The starting design was a 65-residue, three-helix minibinder set against an aminotransferase class I/class II large domain-containing protein from Pseudomonadota.

Target sequence: MYPPPPPPALAAATRSALAVARRETWRRAHLAELVARFRTGAERLGLPLMASATPIQPLLVGDAARAMTLGARLLEAGYWVTPIRPPTVPAGTARLRITLCATHTPAQVDGLLEALSRCWDEGE

Starting design: WTPEQLLRWSYDWILKELGVDPNSKKAEKFFKEIKQEFKDNGYKSIEDAGEFLKQSIFLIAYKFQ

The binder's W1 lay against target P4, P5 and P6, and helix 1 followed the target helix bearing L10, T14 and L18. Helix 2 and the following loop reached target S52, T54, I56 and R97, while helix 3 placed hydrophobic side chains around target A21, R28 and L31. All structures and outcomes described here were predicted by computation, and none came from an assay. Each design was compared with the parent sequence, meaning the best one up to that point.

## Design 1: Y43R/F58L

Binder Y43 had rested on target R97, and F58 on target V20, A21, R27, R28, L31 and A102. The design ranked lower and gave no reliable binding pose. Repulsion between arginines or the smaller side chain at 58 could have contributed.

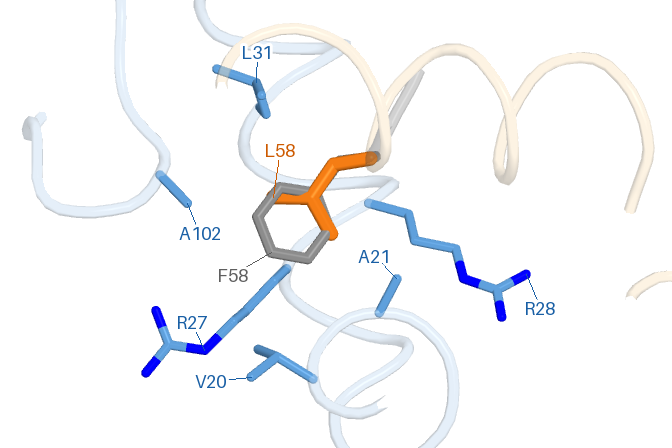
F58L is shown with the old side chain in gray, the new one in orange, and target residues including V20, R28 and L31 in blue. Only one of the repeated predictions is pictured each time, with dashes for its possible hydrogen bonds; the description keeps to bonds found in a majority of the models.

## Design 2: E33D/E37V/Y43R

In helix 2, E33 had grazed target A53, while E37 hydrogen-bonded to target S52, A53 and T54. Y43 had contacted target R97. This combination scored far below the parent sequence and could not be placed confidently. Valine's side chain cannot form hydrogen bonds, a plausible but unisolated cause.

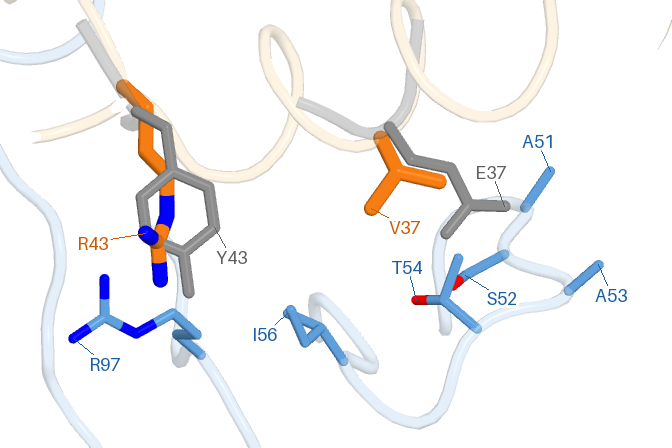
E37V and Y43R are shown with target S52, A53, T54 and R97.

## Design 3: K44T/F58I

Loop residue K44 had hydrogen-bonded to the backbone of target T88, and F58 had sat between the target helices carrying V20 and L31. The pair ranked lower, leaving the pose uncertain. Threonine may have been too short, or β-branched isoleucine an awkward fit.

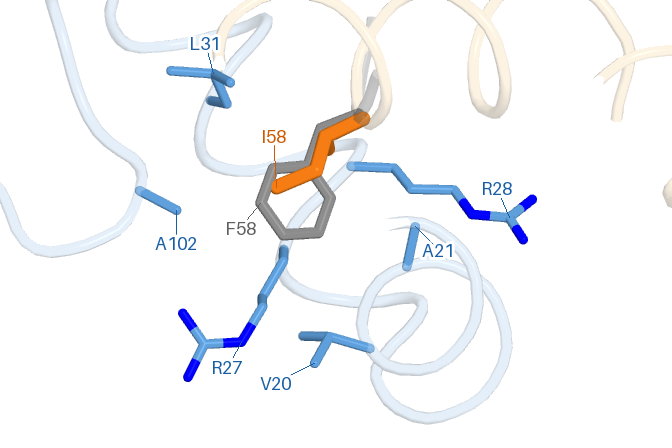
F58I is shown among target V20, A21, R27, R28 and L31.

## Design 4: E37D

Binder E37 had hydrogen-bonded to the side chains of target S52 and T54 and the backbone of A53 and T54. With aspartate, the design ranked higher and became the parent sequence.

D37 kept these bonds except that to the T54 side chain. Binder N41 gained a hydrogen bond to the backbone of target I56 and contact with R97, and binder F52 reached target T54. The shorter acid probably let its neighbors settle closer while still engaging the loop.

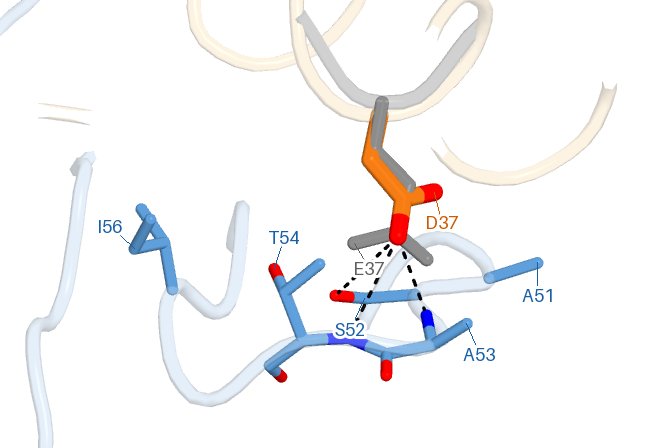
E37D is shown beside target S52, A53, T54 and I56.

## Design 5: W1L/L18Y/S56N

W1 had covered target P4, P5 and P6, hydrogen-bonding to the backbone there. Binder L18 had touched target L18, and S56 target T54. The result scored below the parent sequence. N56 retained its contact and Y18 added target R22, but L1 made no stable contact and helix 1 packed differently. Losing the indole, which suits proline rings, may have loosened this end.

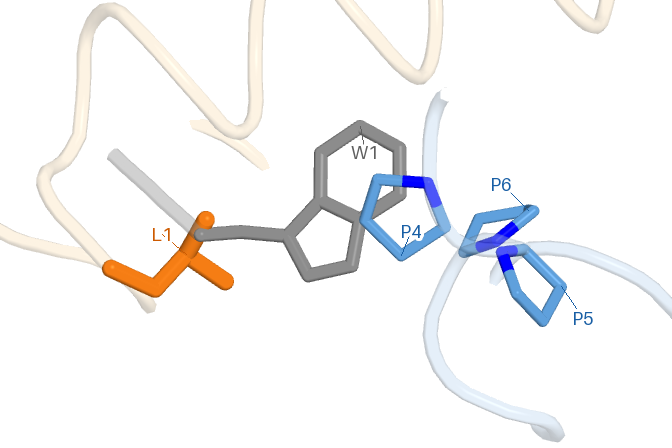
W1L is shown with target P4, P5 and P6.

## Design 6: Y43H/Y62T

In the parent sequence, Y43 lay on target I56 and hydrogen-bonded to R97, while Y62 in helix 3 covered target R28, A29 and A32. The design ranked far lower, with no dependable pose. Shrinking both aromatic residues may have removed packing at separate parts of the interface.

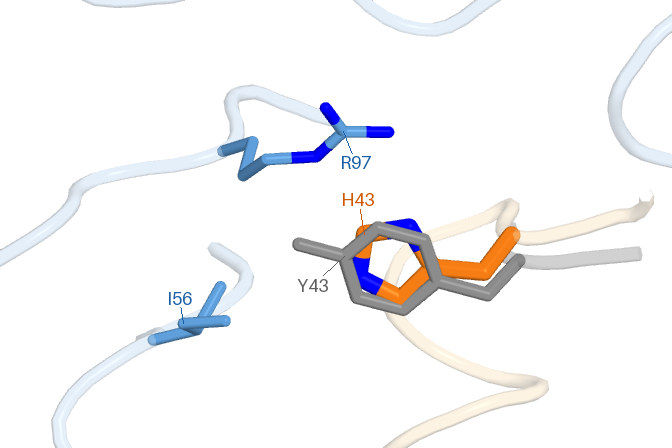
Y43H is shown next to target I56 and R97.

## Design 7: W1F/K44N/Q65E

W1 and K44 had hydrogen-bonded to the target backbone, the former at P4 and P5 and the latter at T88. Terminal Q65 had only brushed target R28. These substitutions scored below the parent sequence, and the placement was unresolved. Phenylalanine lacks the indole NH and asparagine lacks lysine's reach, either of which might have mattered.

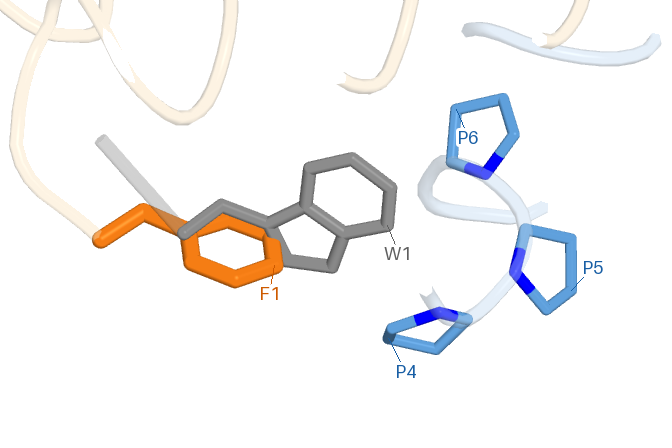
W1F is shown against target P4, P5 and P6.

## Design 8: Q55E

Q55 in helix 3 had contacted target I56 and T99. The design ranked about level with the parent sequence, which was retained. E55 made the same contacts, suggesting that shape mattered more than charge here.

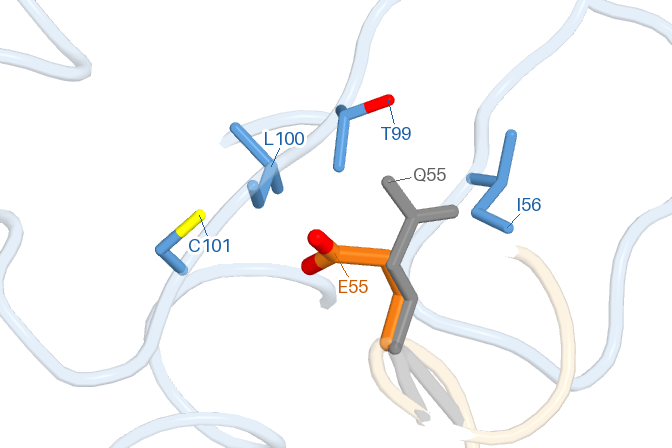
Q55E is shown with target I56, T99, L100 and C101.

## Design 9: N41Q/L59V

N41 had hydrogen-bonded to target I56 and R97 and touched P58. L59 had nestled among target L31, A32, T54 and P55. The score fell far below that of the parent sequence, and no clear pose emerged. A longer amide may have spoiled the bonding geometry, or valine may have underfilled the hydrophobic site.

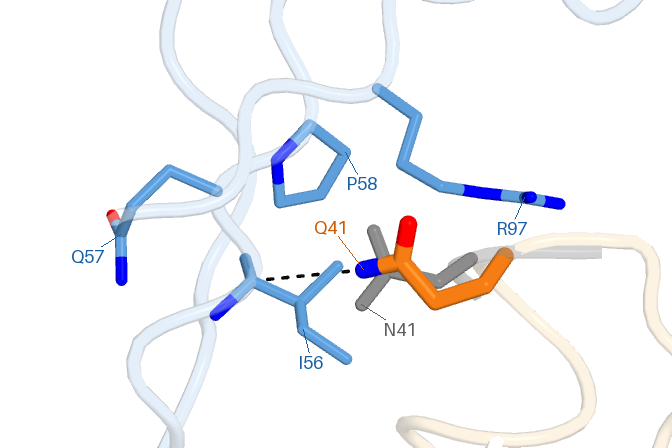
N41Q is shown near target I56, Q57, P58 and R97.

## Design 10: L59Q/Y62F

L59 had bridged the target helix at L31 and loop at P55, with Y62 nearby on target R28, A29 and A32. This design ranked lower. Q59 kept only target P55, and F62 shifted onto target A21, R27 and R28. A polar amide probably suited the leucine site poorly, although the displaced ring may also have contributed.

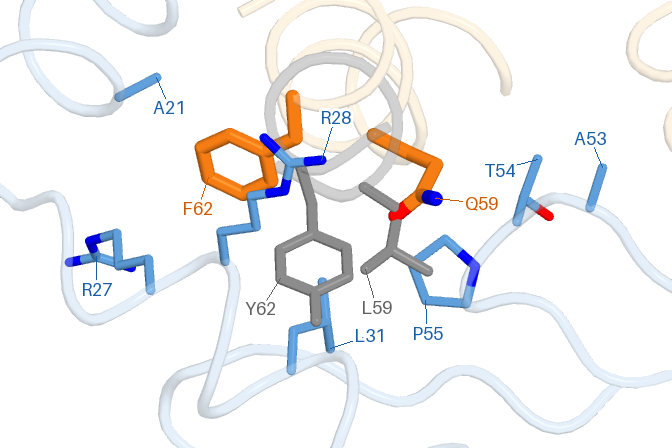
L59Q and Y62F are shown with target A21, R27, R28, L31 and P55.

## Design 11: Y43F/F52Y

Both binder rings had touched target I56, with Y43 also hydrogen-bonded to target R97 and F52 against target T54. The exchange scored below the parent sequence and yielded no trustworthy pose. Either removing the hydroxyl at 43 or crowding one in at 52 could have been responsible.

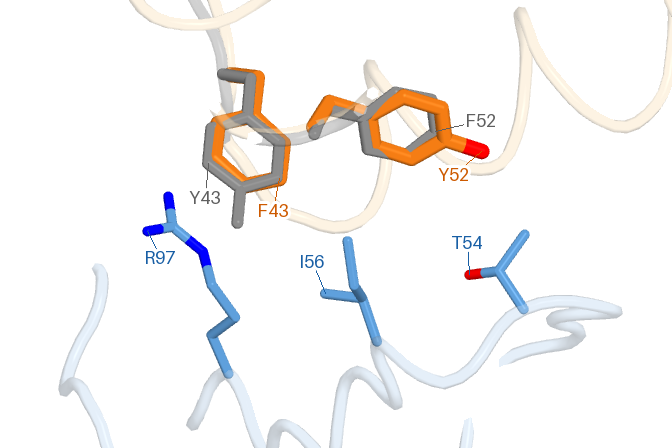
Y43F and F52Y are shown around target T54, I56 and R97.

## Design 12: Y43D

Y43, which lay against target I56 and R97, was replaced alone. The design ranked far lower and could not be positioned reliably. A charge complementary to R97 was apparently no substitute for the ring, and a carboxylate beside nonpolar I56 may have been costly to desolvate.

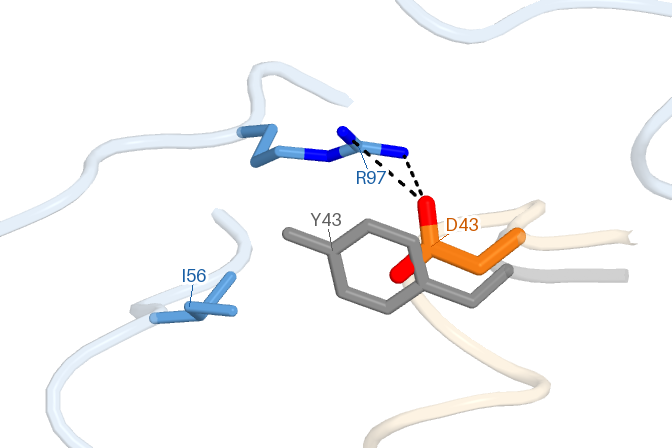
Y43D is shown beside target I56 and R97.

## Design 13: Y43G

This substitution removed the side chain that had spanned target I56 and R97. It scored below the parent sequence. G43 had no persistent contact, and binder F58 traded target R28 for A102. Lost packing and a more flexible loop were likely causes.

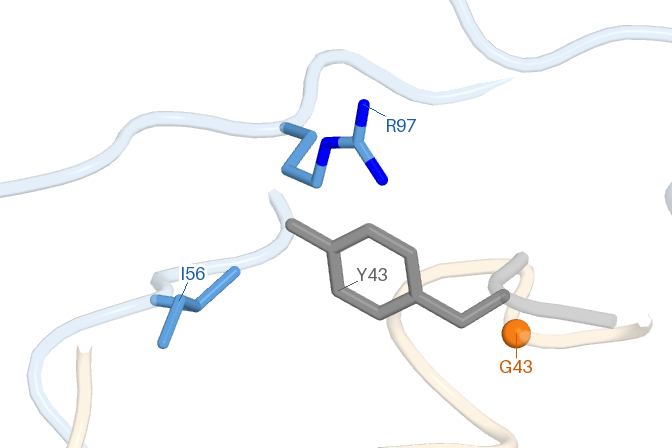
Y43G is shown with target I56 and R97.

## Design 14: F30L/Y43K

F30 in helix 2 had leaned on target A53, and Y43 on target I56 and R97. Together the substitutions ranked lower. L30 scarcely reached A53, K43 put a positive charge beside R97, and binder N41 lost its hydrogen bond to target I56. Both repulsion and reduced packing may have played a part.

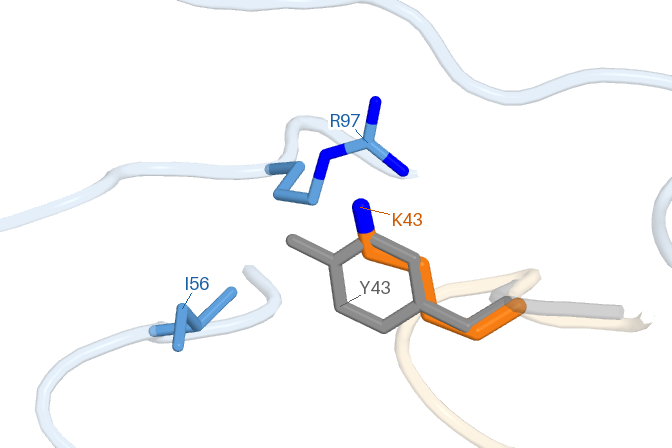
Y43K is shown near target I56 and R97.

## Design 15: L6A/F58L

L6 in helix 1 had touched target L10, and F58 target V20, A21, R27, R28 and L31. The design scored above the parent sequence, and both substitutions were carried forward.

A6 still met target L10, and L58 kept all those partners but V20. Binder W1 gained target P7, and binder K54 gained target A17. Smaller side chains may have let the helices sit closer, though neither substitution was isolated. In hindsight, Y43R was the likelier liability in design 1.

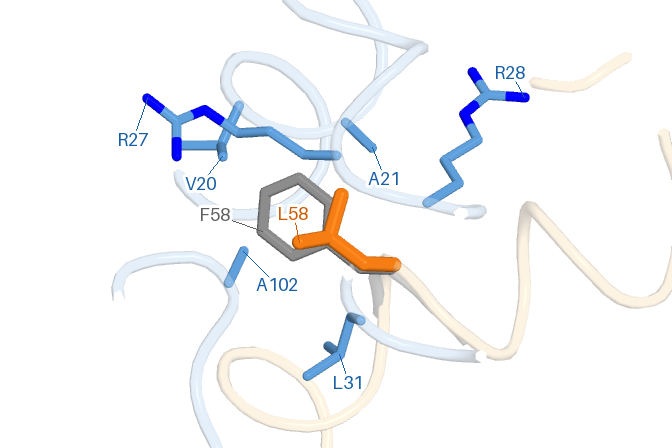
F58L is shown amid target V20, A21, R27, R28 and L31.

## Design 16: W13E/L53M/I57A

W13 had covered target A11, T14, R15 and L18. From helix 3, L53 had skimmed target A17, and I57 had contacted target A17, L18 and A21. The design ranked higher and became the parent sequence.

E13 touched only target T14 and A57 only target A17, while M53 stayed marginal. Binder E17 gained packing against target R22. Reduced bulk may have eased the fit, but the contacts did not clearly explain the gain.

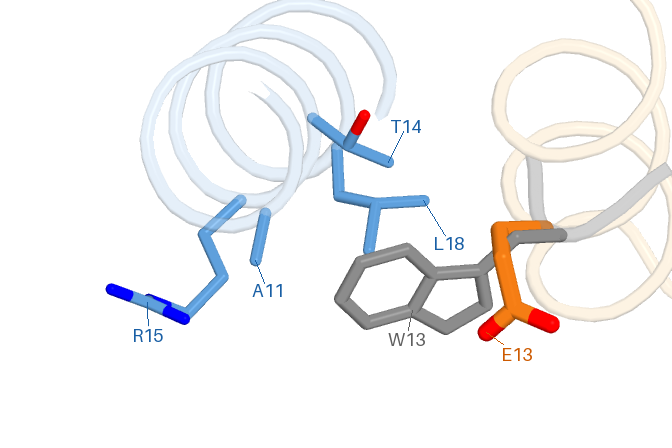
W13E is shown along target A11, T14, R15 and L18.

## Design 17: I46F

I46 in helix 3 had made only glancing contact with target P7 and L10. Phenylalanine scored below the parent sequence. F46 packed against both, but contacts were lost between binder E17 and target R22 and between binder K54 and target S16. The larger ring may have displaced the helices.

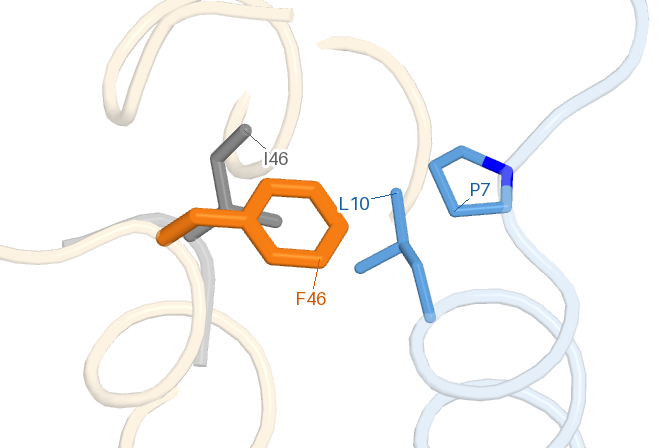
I46F is shown beside target P7 and L10.

## The top-ranked design

Design 16 was the best overall and ranked far higher than the start, with a confidently predicted interface. It carried L6A/W13E/E37D/L53M/I57A/F58L.

Final sequence: WTPEQALRWSYDEILKELGVDPNSKKAEKFFKEIKQDFKDNGYKSIEDAGEFMKQSALLIAYKFQ

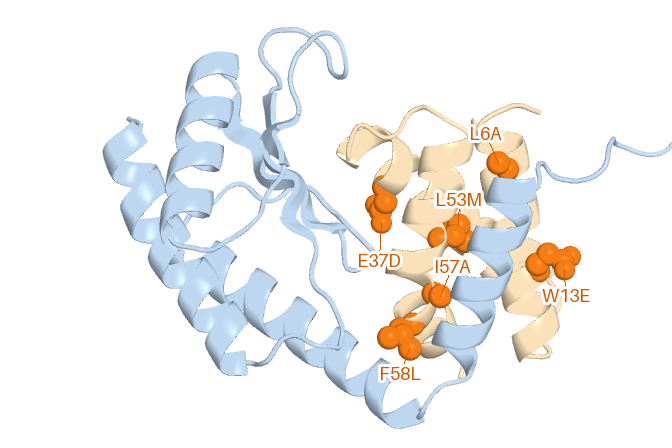
The whole final complex is shown with the target in pale blue, the binder in pale orange, and side chains that differ from the start as orange spheres.

## What the predictions favored

At the target's S52–T54 loop and adjoining strands, the predictions favored short polar binder residues: aspartate at 37, the only gain isolated by a single substitution, and asparagine at 41, both hydrogen-bonding to target backbone. Tyrosine at 43 suited target I56 and R97. Every design replacing it ranked lower, although only aspartate and glycine were tested alone.

Evidence from combined substitutions supported keeping binder W1 on the target prolines, K44 at target T88, L59 between target L31 and P55, and Y62 over target R28 and A32. Along the target helices, the preferred combinations had smaller side chains: alanine at 6 and 57, glutamate at 13 and leucine at 58. Position 55 accepted glutamine or glutamate. The predictions argued against charge or glycine at 43 and a bulky ring at 46 and, less directly, against a nonpolar residue at 37 or a shorter or polar one at 59.